Designing an antibody against a thioesterase domain-containing protein

Our target is a thioesterase domain-containing protein, or possibly one domain of it, with this sequence: MTENNTQHAPVRAAAPTTLTAEEIKAQLTESGIPEHLHPYFPRGLGELIPAMGIKFQELTAERTVATMPVAGNTQPIGLLHGGANVVLAETLGSLSAGVHGGEDLVAVGVDINATHVRPAVSGVVTATCTAVKLGRTLCIHSIDIVDERGRTTCTARITNMLIPRPTA

Our binder is an antibody Fv, which starts as: VH: QVQLVQSGAEVKKPGASVKVSCKASGYASVSRKTNWMRQAPGQGLEWMGWIDTLDGETKYADKFQGRVTFTLDTSISTAYMELSRLRSDDTAVYYCARGLEMVDAFAYWGQGTLVTVSS VL: DVVMTQSPLSLPVTLGQPASISCRSSQSLIGSLGNNNLHWYLQKPGQSPQLLIYKASYRASGVPDRFSGSGSGTDFTLKISRVEAEDVGVYYCMQSVQTPYTFGQGTKLEIK

This is the structural model for those sequences.
């Protein structure tokens, strides 16, 4: 008897259409979002951040630190997908820029550049996002991603533009 | 923890100016705007405006427009409020405050500076 | 300007009993993120104001859980489940949805 129907990672089911307030609070707490920022995530973290297992250690406009497991984020030969590094970098930079923009401005992505310098094969990578420029209209962040031995796996830079928050 | 320390009490005559300092020390995730409020004796709180510590942009409540000026000295982490053409009804305690990161919910207040305007 | 109206303006309370303070705004305080931009402060005698509740219902760091905030849009309430001696002072609501930021008139809480 084979177990072929359990050899694939299951296709991710569509998330429930709405999380309850208690489910959102639990998600934000488990993911490491600072308590004072919880009001700014009225829908939680969306689908991608939880699905990739991203957990925050720090989240500020100047500096954001988060981890992501290799497991669940691999490419066809079993290494951490290069694109997963880019999503991690994008996530940290966009959230840091959003914190800088405050309540009245929203960060929108302009570009991201990433250079992959070492594969990650197992464990957890740690990304450190540091502000290069926090302006009135532009935010630039640098992101360095390291493996568990502290070796650089990816270096990235992201530019976000701050625009007025759209009206309903 | 952020700590906001204001300059000491002042006594002024009508028509003079006063400049109150607000020095920030410590580190924190706080909003970048320094807000100024005042409270006349026995009265409620009144917002005067803010200065954005990023670039010095200011917003003044209309009541004070033309009489108040906010400035920064970023080298010493200090914001200033200068109120000119003082009147007796400007007698109040003046506060600086900074909000939580992302919102002006004022989590950090200076100790207050009493400005007395009398002949 | 957004007008903030508190009631009552004077609130004598027996120690250990609940207290409730109302704040109404002349327009909705719901911001672009869907949050209520309404904050509560306590000014104890001789002290600077201190933040109690932000965004209508979130307790500030170090604030006891006997304090709670509720409401949405234009009507807001601060509750103290059991009043203690250290709760004496003047309570202010403030809106930060638009400039000028405006405060309610204050509610003076006293122990009977």
């Amino acid at each position: 008897m084979t177990e072929n129907n359990t050899q694939h990672a299951p296709v991710r089911a569509a998330a429930p259409t709405t999380l309850t307030a208690e489910e959102i609070k639990a998600q934000l707490t488990e993911s490491g979002i600072p308590e004072h920022l919880h009001p700014y995530f009225p829908r939680g973290l969306g689908e991608l951040i939880p699905a990739m297992g991203i957990k925050f250690q720090e989240l500020t406009a100047e500096r954001t630190v988060a981890t992501m497991p290799v497991a669940g984020n691999t490419q066809p030969i079993g290494l951490l997908h290069g694109g997963a590094n880019v999503v991690l970098a994008e996530t940290l930079g966009s959230l840091s820029a959003g914190v800088h923009g405050g309540e009245d401005l929203v960060a929108v992505g302009v570009d991201i550049n990433a250079t992959h310098v070492r594969p990650a094969v197992s464990g957890v990578v740690t990304a450190t996002c540091t502000a290069v420029k926090l302006g009135r209209t532009l935010c630039i962040h640098s992101i360095d991603i390291v493996d568990e031995r502290g070796r650089t796996t990816c270096t990235a830079r992201i530019t976000n533009m701050l625009i007025p928050r759209p009206t309903a | 923890q952020v700590q906001l320390v204001q300059s000491g009490a002042e006594v002024k005559k009508p028509g003079a100016s006063v400049k109150v300092s607000c020095k920030a020390s410590g580190y924190a995730s706080v909003s970048r705007k320094t807000n100024w409020m005042r409270q006349a004796p026995g009265q409620g709180l009144e917002w005067m405006g803010w200065i954005d510590t990023l670039d010095g942009e200011t917003k003044y409540a209309d009541k004070f427009q033309g009489r108040v000026t906010f400035t920064l000295d970023t080298s010493i982490s200090t914001a200033y409020m200068e109120l000119s053409r003082l009147r007796s009804d400007d007698t109040a305690v003046y506060y600086c405050a900074r909000g939580l990161e992302m919102v002006d919910a004022f989590a950090y207040w200076g100790q207050g500076t009493l400005v007395t305007v009398s002949s | 300007d957004v007008v903030m109206t508190q009631s009552p303006l004077s609130l004598p309370v027996t120690l250990g009993q609940p207290a409730s303070i109302s704040c109404r705004s002349s327009q909705s305080l719901i911001g672009s993120l869907g949050n209520n931009n309404l904050h509560w402060y306590l000014q104890k005698p001789g002290q600077s104001p201190q933040l109690l509740i932000y965004k209508a219902s979130y307790r500030a760091s170090g604030v006891p859980d006997r304090f709670s905030g509720s409401g949405s849009g234009t009507d807001f309430t601060l509750k103290i489940s059991r009043v203690e001696a250290e709760d004496v002072g003047v309570y202010y609501c403030m809106q930060s949805v638009q400039t000028p930021y405006t405060f309610g008139q204050g509610t003076k809480l006293e122990i009977k």

The site includes a helical stretch carrying His36, Pro39 and Tyr40, a second stretch from Val99 to Asp104, and two loop arginines, Arg136 and Arg165. Target residues have no prefix, while H: and L: mark the antibody's heavy and light chains, each numbered sequentially. All structures and binding effects here are computed, and none is measured at the bench. Each candidate is made from the best design so far, which we call the parent.

We begin in CDR-L2, where L:Lys55 rests against Pro39 and Tyr40 and forms a salt bridge with Glu103. If I mutate L:Lys55 to Phe, does binding go down?

Result: Yes, predicted binding drops sharply, and the antibody can no longer be placed reliably on the target. Phenylalanine offers a nonpolar surface but no charge, so losing the partner for Glu103 is a plausible cause. We keep the lysine.

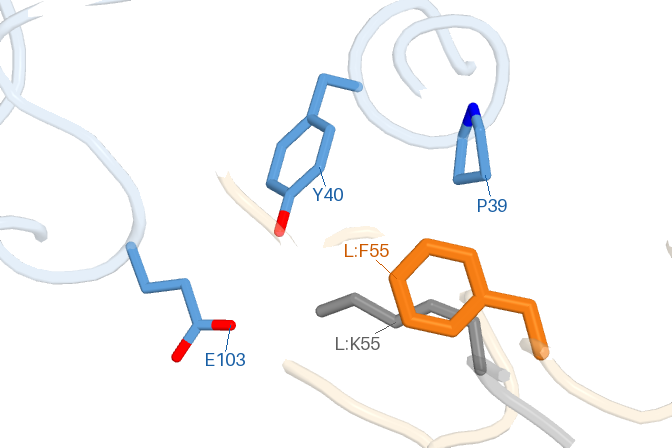
L:Lys55 to Phe, with the old side chain in gray, the new one in orange, and target residues Pro39, Tyr40 and Glu103 in blue. Each close-up shows one of several predicted models, with close polar atoms joined by dashes; the text counts only contacts that most of the models share.

In CDR-H3, H:Val103 sits against Tyr40. Does changing H:Val103 to Lys help or hurt?

Result: It hurts predicted binding, and the parent stays. The lysine reaches Tyr40 and Glu103 and hydrogen-bonds to the His36 backbone, but L:Lys55 loses its contact with Tyr40. A long, charged side chain may cost more here than its new contacts repay.

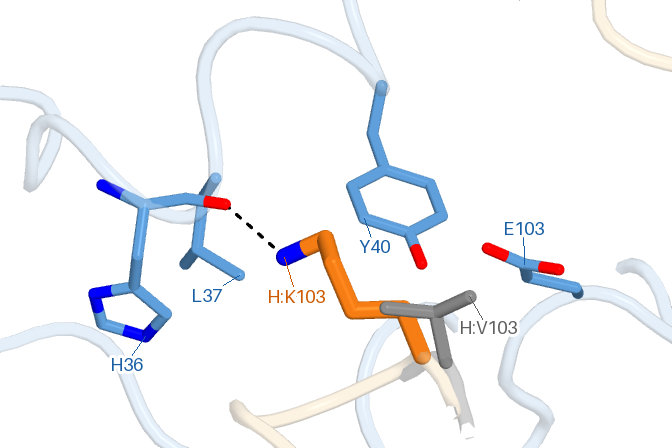
H:Val103 to Lys among His36, Leu37, Tyr40 and Glu103.

Next door, H:Asp104 has no lasting contact with the target. What should we expect from H:Asp104 to Pro?

Result: Binding is likely improved, and this candidate becomes the parent. The proline lies against Glu103, H:Ser29 meets Thr60, H:Glu101 meets Ala61, and H:Val103 shifts from Tyr40 to His36. Proline may steady the loop, and removing a negative charge near Glu103 may also help.

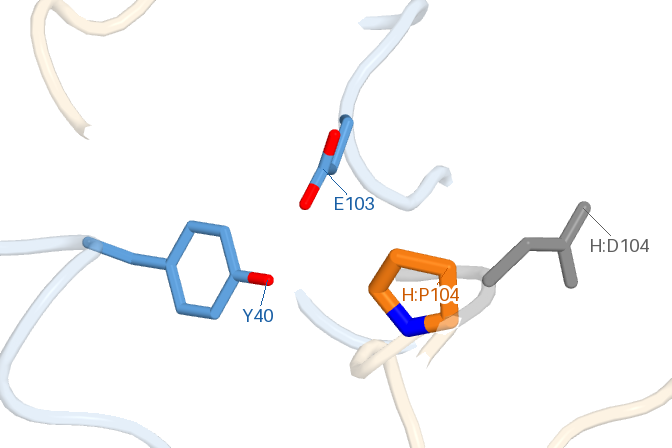
H:Asp104 to Pro beside Tyr40 and Glu103.

In CDR-L1, L:Ser32 only grazes Arg165. Is L:Ser32 to Phe a mutation I would regret ordering?

Result: Not really; predicted binding is about the same, and the parent keeps its serine. The ring leans on Arg165 and Pro166, while L:Leu33 lets go of Arg165, so we may simply be trading one contact for another.

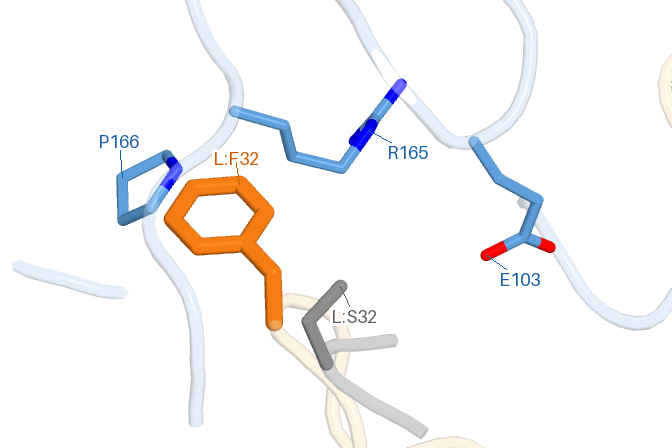
L:Ser32 to Phe near Glu103, Arg165 and Pro166.

The framework residue L:Tyr54 lies against His36 and hydrogen-bonds to its backbone. How does L:Tyr54 to Glu alter the interaction?

Result: The modelled interaction is diminished, so the tyrosine stays. Glutamate hardly reaches His36, and although H:Arg32 gains a hydrogen bond to His100, that apparently cannot replace the tyrosine's packing and backbone bond.

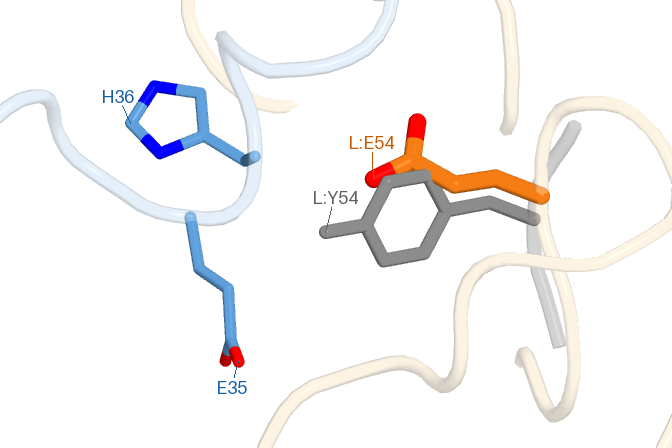
L:Tyr54 to Glu beside Glu35 and His36.

Back in CDR-L2, L:Tyr58 rests on Pro39. If I change L:Tyr58 to Lys, does binding fall?

Result: Yes, it is predicted to fall steeply, and we keep the parent. No dependable bound arrangement emerges for us to inspect. Aromatic rings often stack well on proline, and a flexible lysine probably cannot supply that flat surface.

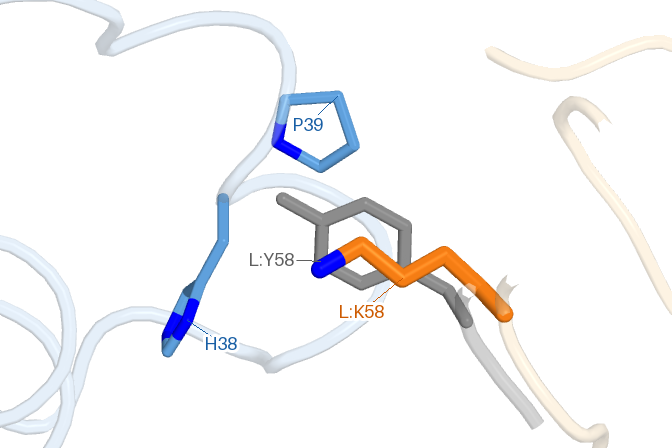
L:Tyr58 to Lys next to His38 and Pro39.

Now take the opposite charge at the same contact with Pro39. Does L:Tyr58 to Glu help or hurt?

Result: It hurts badly in the prediction, again leaving no trustworthy placement, and the tyrosine remains. Since both charges fail, the likelier explanation is that this spot needs the ring, or at least an uncharged surface.

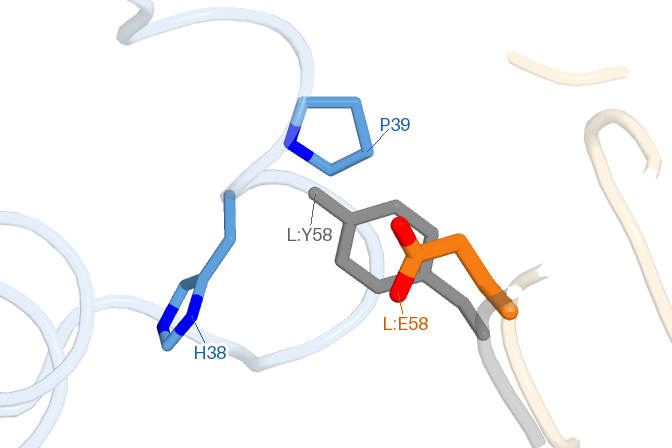
L:Tyr58 to Glu next to His38 and Pro39.

In CDR-H3, H:Glu101 touches Thr60, Ala61 and Val99 and hydrogen-bonds to the Ala61 backbone, while H:Met102 nestles among Leu37, Tyr40, Val99 and Gly102. In CDR-L1, L:Asn37 brushes Glu103. What do we expect from H:Glu101 to Gln, H:Met102 to Gly and L:Asn37 to Asp together?

Result: Binding is likely impaired, and none is kept. The glutamine retains the Ala61 bond and adds one to Glu62, the glycine offers only a backbone hydrogen bond to Tyr40, and the aspartate puts a negative charge near Glu103. Lost methionine packing and charge repulsion are both suspects, but we cannot separate them.

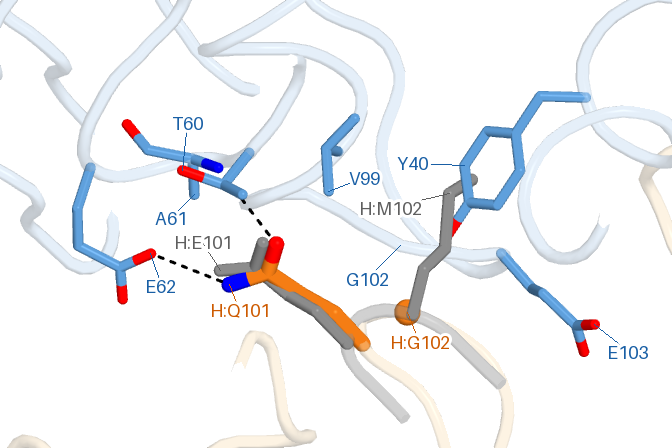
H:Glu101 to Gln and H:Met102 to Gly, with target residues including Tyr40, Ala61, Glu62 and Val99.

In the parent's CDR-L1, L:Leu33 touches Tyr40 and Arg165. Would I regret ordering L:Leu33 to Phe?

Result: No, predicted binding improves greatly, and this is our new parent. Phenylalanine holds both contacts and also reaches Glu103, while H:Val103 regains Tyr40. The broad ring probably fills this space better, lying comfortably against both tyrosine and arginine.

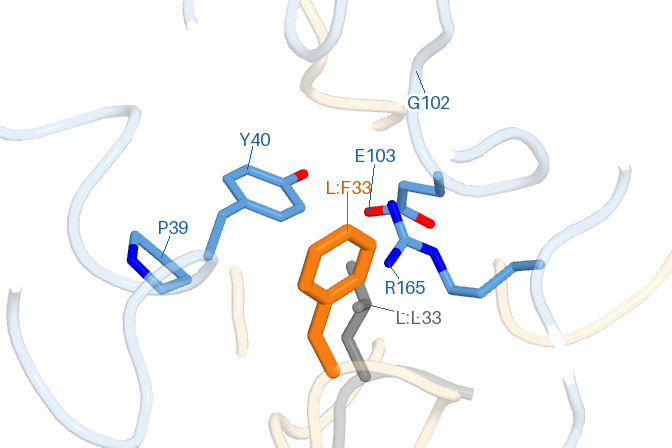
L:Leu33 to Phe among Pro39, Tyr40, Gly102, Glu103 and Arg165.

Over in CDR-L3, L:Pro100 makes no consistent contact with the target. What does L:Pro100 to Ser do to the interaction?

Result: It leaves the computed interaction essentially unaltered, and the proline stays. Serine does not engage the target either. A salt bridge appears elsewhere, between H:Lys33 and the target's Asp104, without evident benefit.

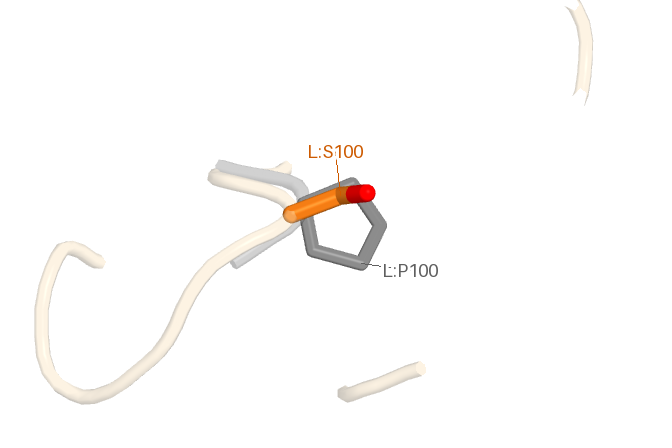
L:Pro100 to Ser, with no target residue near enough to be drawn.

In CDR-H1, H:Arg32 lies against His100 and hydrogen-bonds to it. In CDR-H2, H:Asp52 only skims Arg136 in this parent, and in CDR-L1, L:Asn35 touches Pro39 and bonds to its backbone. If I combine H:Arg32 to Thr, H:Asp52 to Asn and L:Asn35 to His, does binding go down?

Result: Yes, the predicted drop is large, and the parent stands. Neither new heavy-chain residue holds on to the target, and H:Leu54 loses His100 too. The new histidine keeps the Pro39 contacts and adds Tyr40. That points toward the lost grip on His100, though no mutation is tested alone.

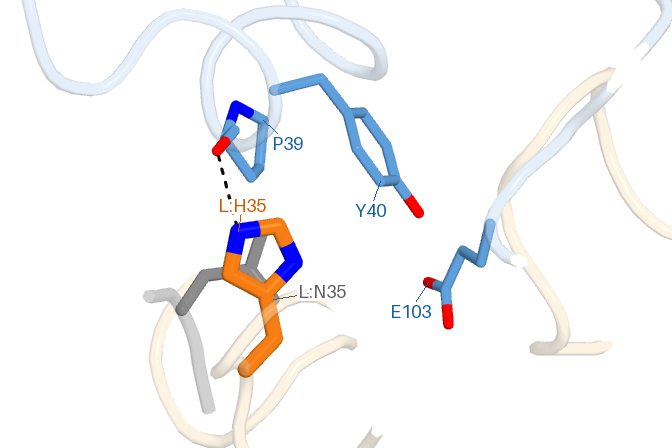
L:Asn35 to His beside Pro39, Tyr40 and Glu103.

H:Thr34 in CDR-H1 and L:Gly31 in CDR-L1 have no regular partner on the target, while H:Leu100 in CDR-H3 touches His36. Do H:Thr34 to Val, H:Leu100 to Tyr and L:Gly31 to Lys together help or hurt?

Result: They help predicted binding, and all three enter the parent. The lysine forms a salt bridge with the target's Asp104, the tyrosine stays on His36, and the valine finds no partner. L:Ser32 gains a hydrogen bond to the Glu103 backbone, while L:Asn35 loses its packing against Pro39. A positive charge facing this acidic loop is an attractive explanation, but the credit belongs to the set.

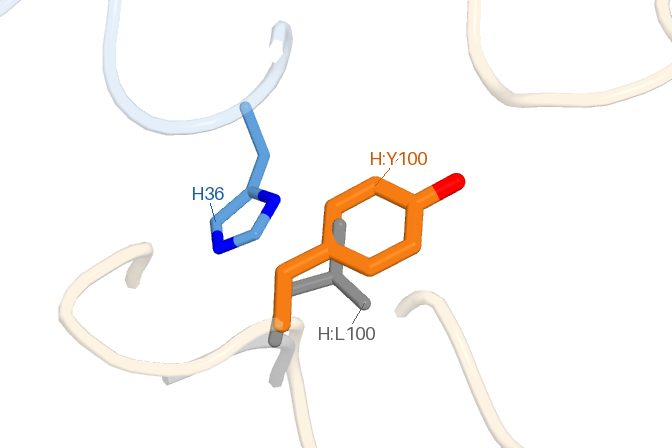
H:Leu100 to Tyr beside His36.

We return to H:Val103, which now touches both His36 and Tyr40. How should H:Val103 to Tyr compare with the parent?

Result: Binding is likely much impaired, so valine stays. Tyrosine keeps both contacts and bonds to the His36 backbone, but H:Met102 loses its backbone bond to Tyr40, and both H:Pro104 and L:Phe33 come away from Glu103. As with lysine here, a larger side chain seems to gain a hydrogen bond at its neighbours' expense.

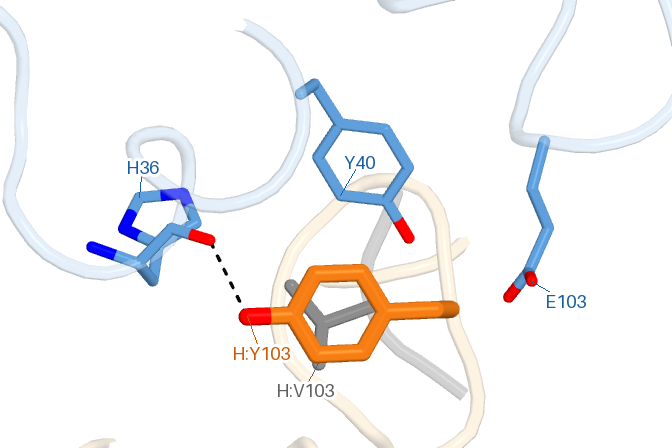
H:Val103 to Tyr among His36, Tyr40 and Glu103.

On the light chain, L:Asn35 bonds to the Pro39 backbone, L:Asn37 lightly contacts Glu103, and L:Arg59 in CDR-L2 has no stable target contact. Would I regret ordering L:Asn35 to Asp, L:Asn37 to Val and L:Arg59 to Leu together?

Result: Probably; predicted binding gets far worse, and we keep none of them. The aspartate loses the Pro39 bond and sits near the like-charged Glu103, while the valine and leucine engage nothing on the target. L:Ser32 and L:Phe33 lose Glu103, and H:Val103 loses Tyr40. Repulsion may be displacing CDR-L1, although the other two mutations could contribute.

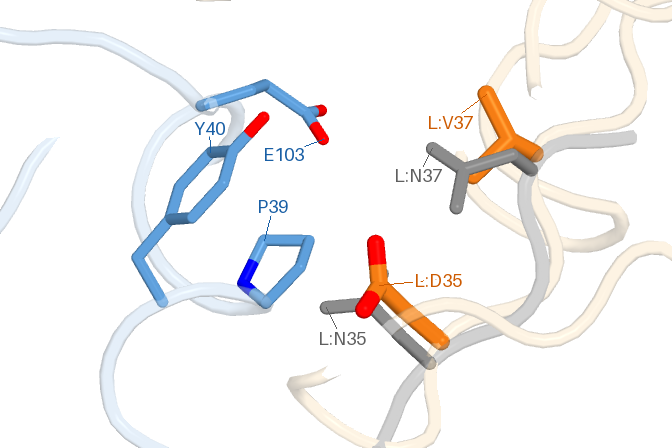
L:Asn35 to Asp and L:Asn37 to Val near Pro39, Tyr40 and Glu103.

The best design overall therefore carries H:Thr34 to Val, H:Leu100 to Tyr, H:Asp104 to Pro, L:Gly31 to Lys and L:Leu33 to Phe. It is predicted to bind far better than the starting antibody, and its interface is modelled with confidence. Its sequence is: VH: QVQLVQSGAEVKKPGASVKVSCKASGYASVSRKVNWMRQAPGQGLEWMGWIDTLDGETKYADKFQGRVTFTLDTSISTAYMELSRLRSDDTAVYYCARGYEMVPAFAYWGQGTLVTVSS VL: DVVMTQSPLSLPVTLGQPASISCRSSQSLIKSFGNNNLHWYLQKPGQSPQLLIYKASYRASGVPDRFSGSGSGTDFTLKISRVEAEDVGVYYCMQSVQTPYTFGQGTKLEIK

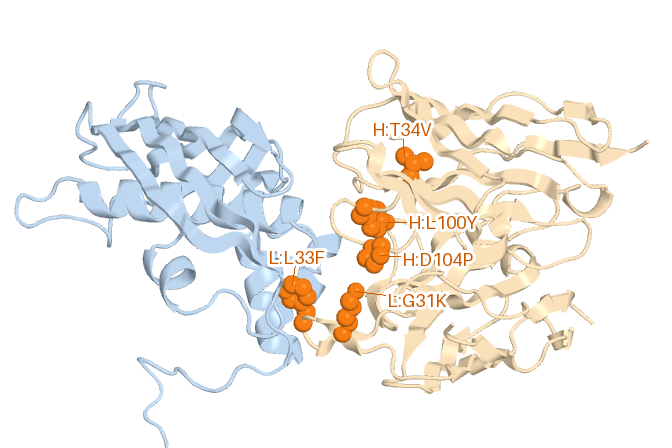
The whole final complex, with the target in pale blue, the binder in pale orange, and side chains that differ from the start as orange spheres.

So what does this target want from a binder? Along the helix from His36 to Tyr40, the predictions favor well-placed aromatic rings: L:Tyr54 on His36, L:Tyr58 on His38 and Pro39, and L:Phe33 against Tyr40 and nearby Glu103 and Arg165. In CDR-H3 they favor a compact H:Val103 followed by H:Pro104, and probably the long nonpolar side chain of H:Met102.

Facing the acidic loop, they favor positive charge, with L:Lys55 at Glu103 and, less certainly, L:Lys31 at Asp104. Grouped mutations also suggest preserving the hydrogen bonds from H:Arg32 to the His100 backbone and from L:Asn35 to the Pro39 backbone. H:Asp52, H:Asp55 and H:Glu57 pair with Arg136 in the final model, though none is tested alone.

The predictions argue against replacing L:Tyr54 or L:Tyr58 with a charged residue, against enlarging H:Val103, and probably against adding acids near Glu103. They favor a new contact most when it leaves the surrounding hold on Tyr40 and Glu103 intact.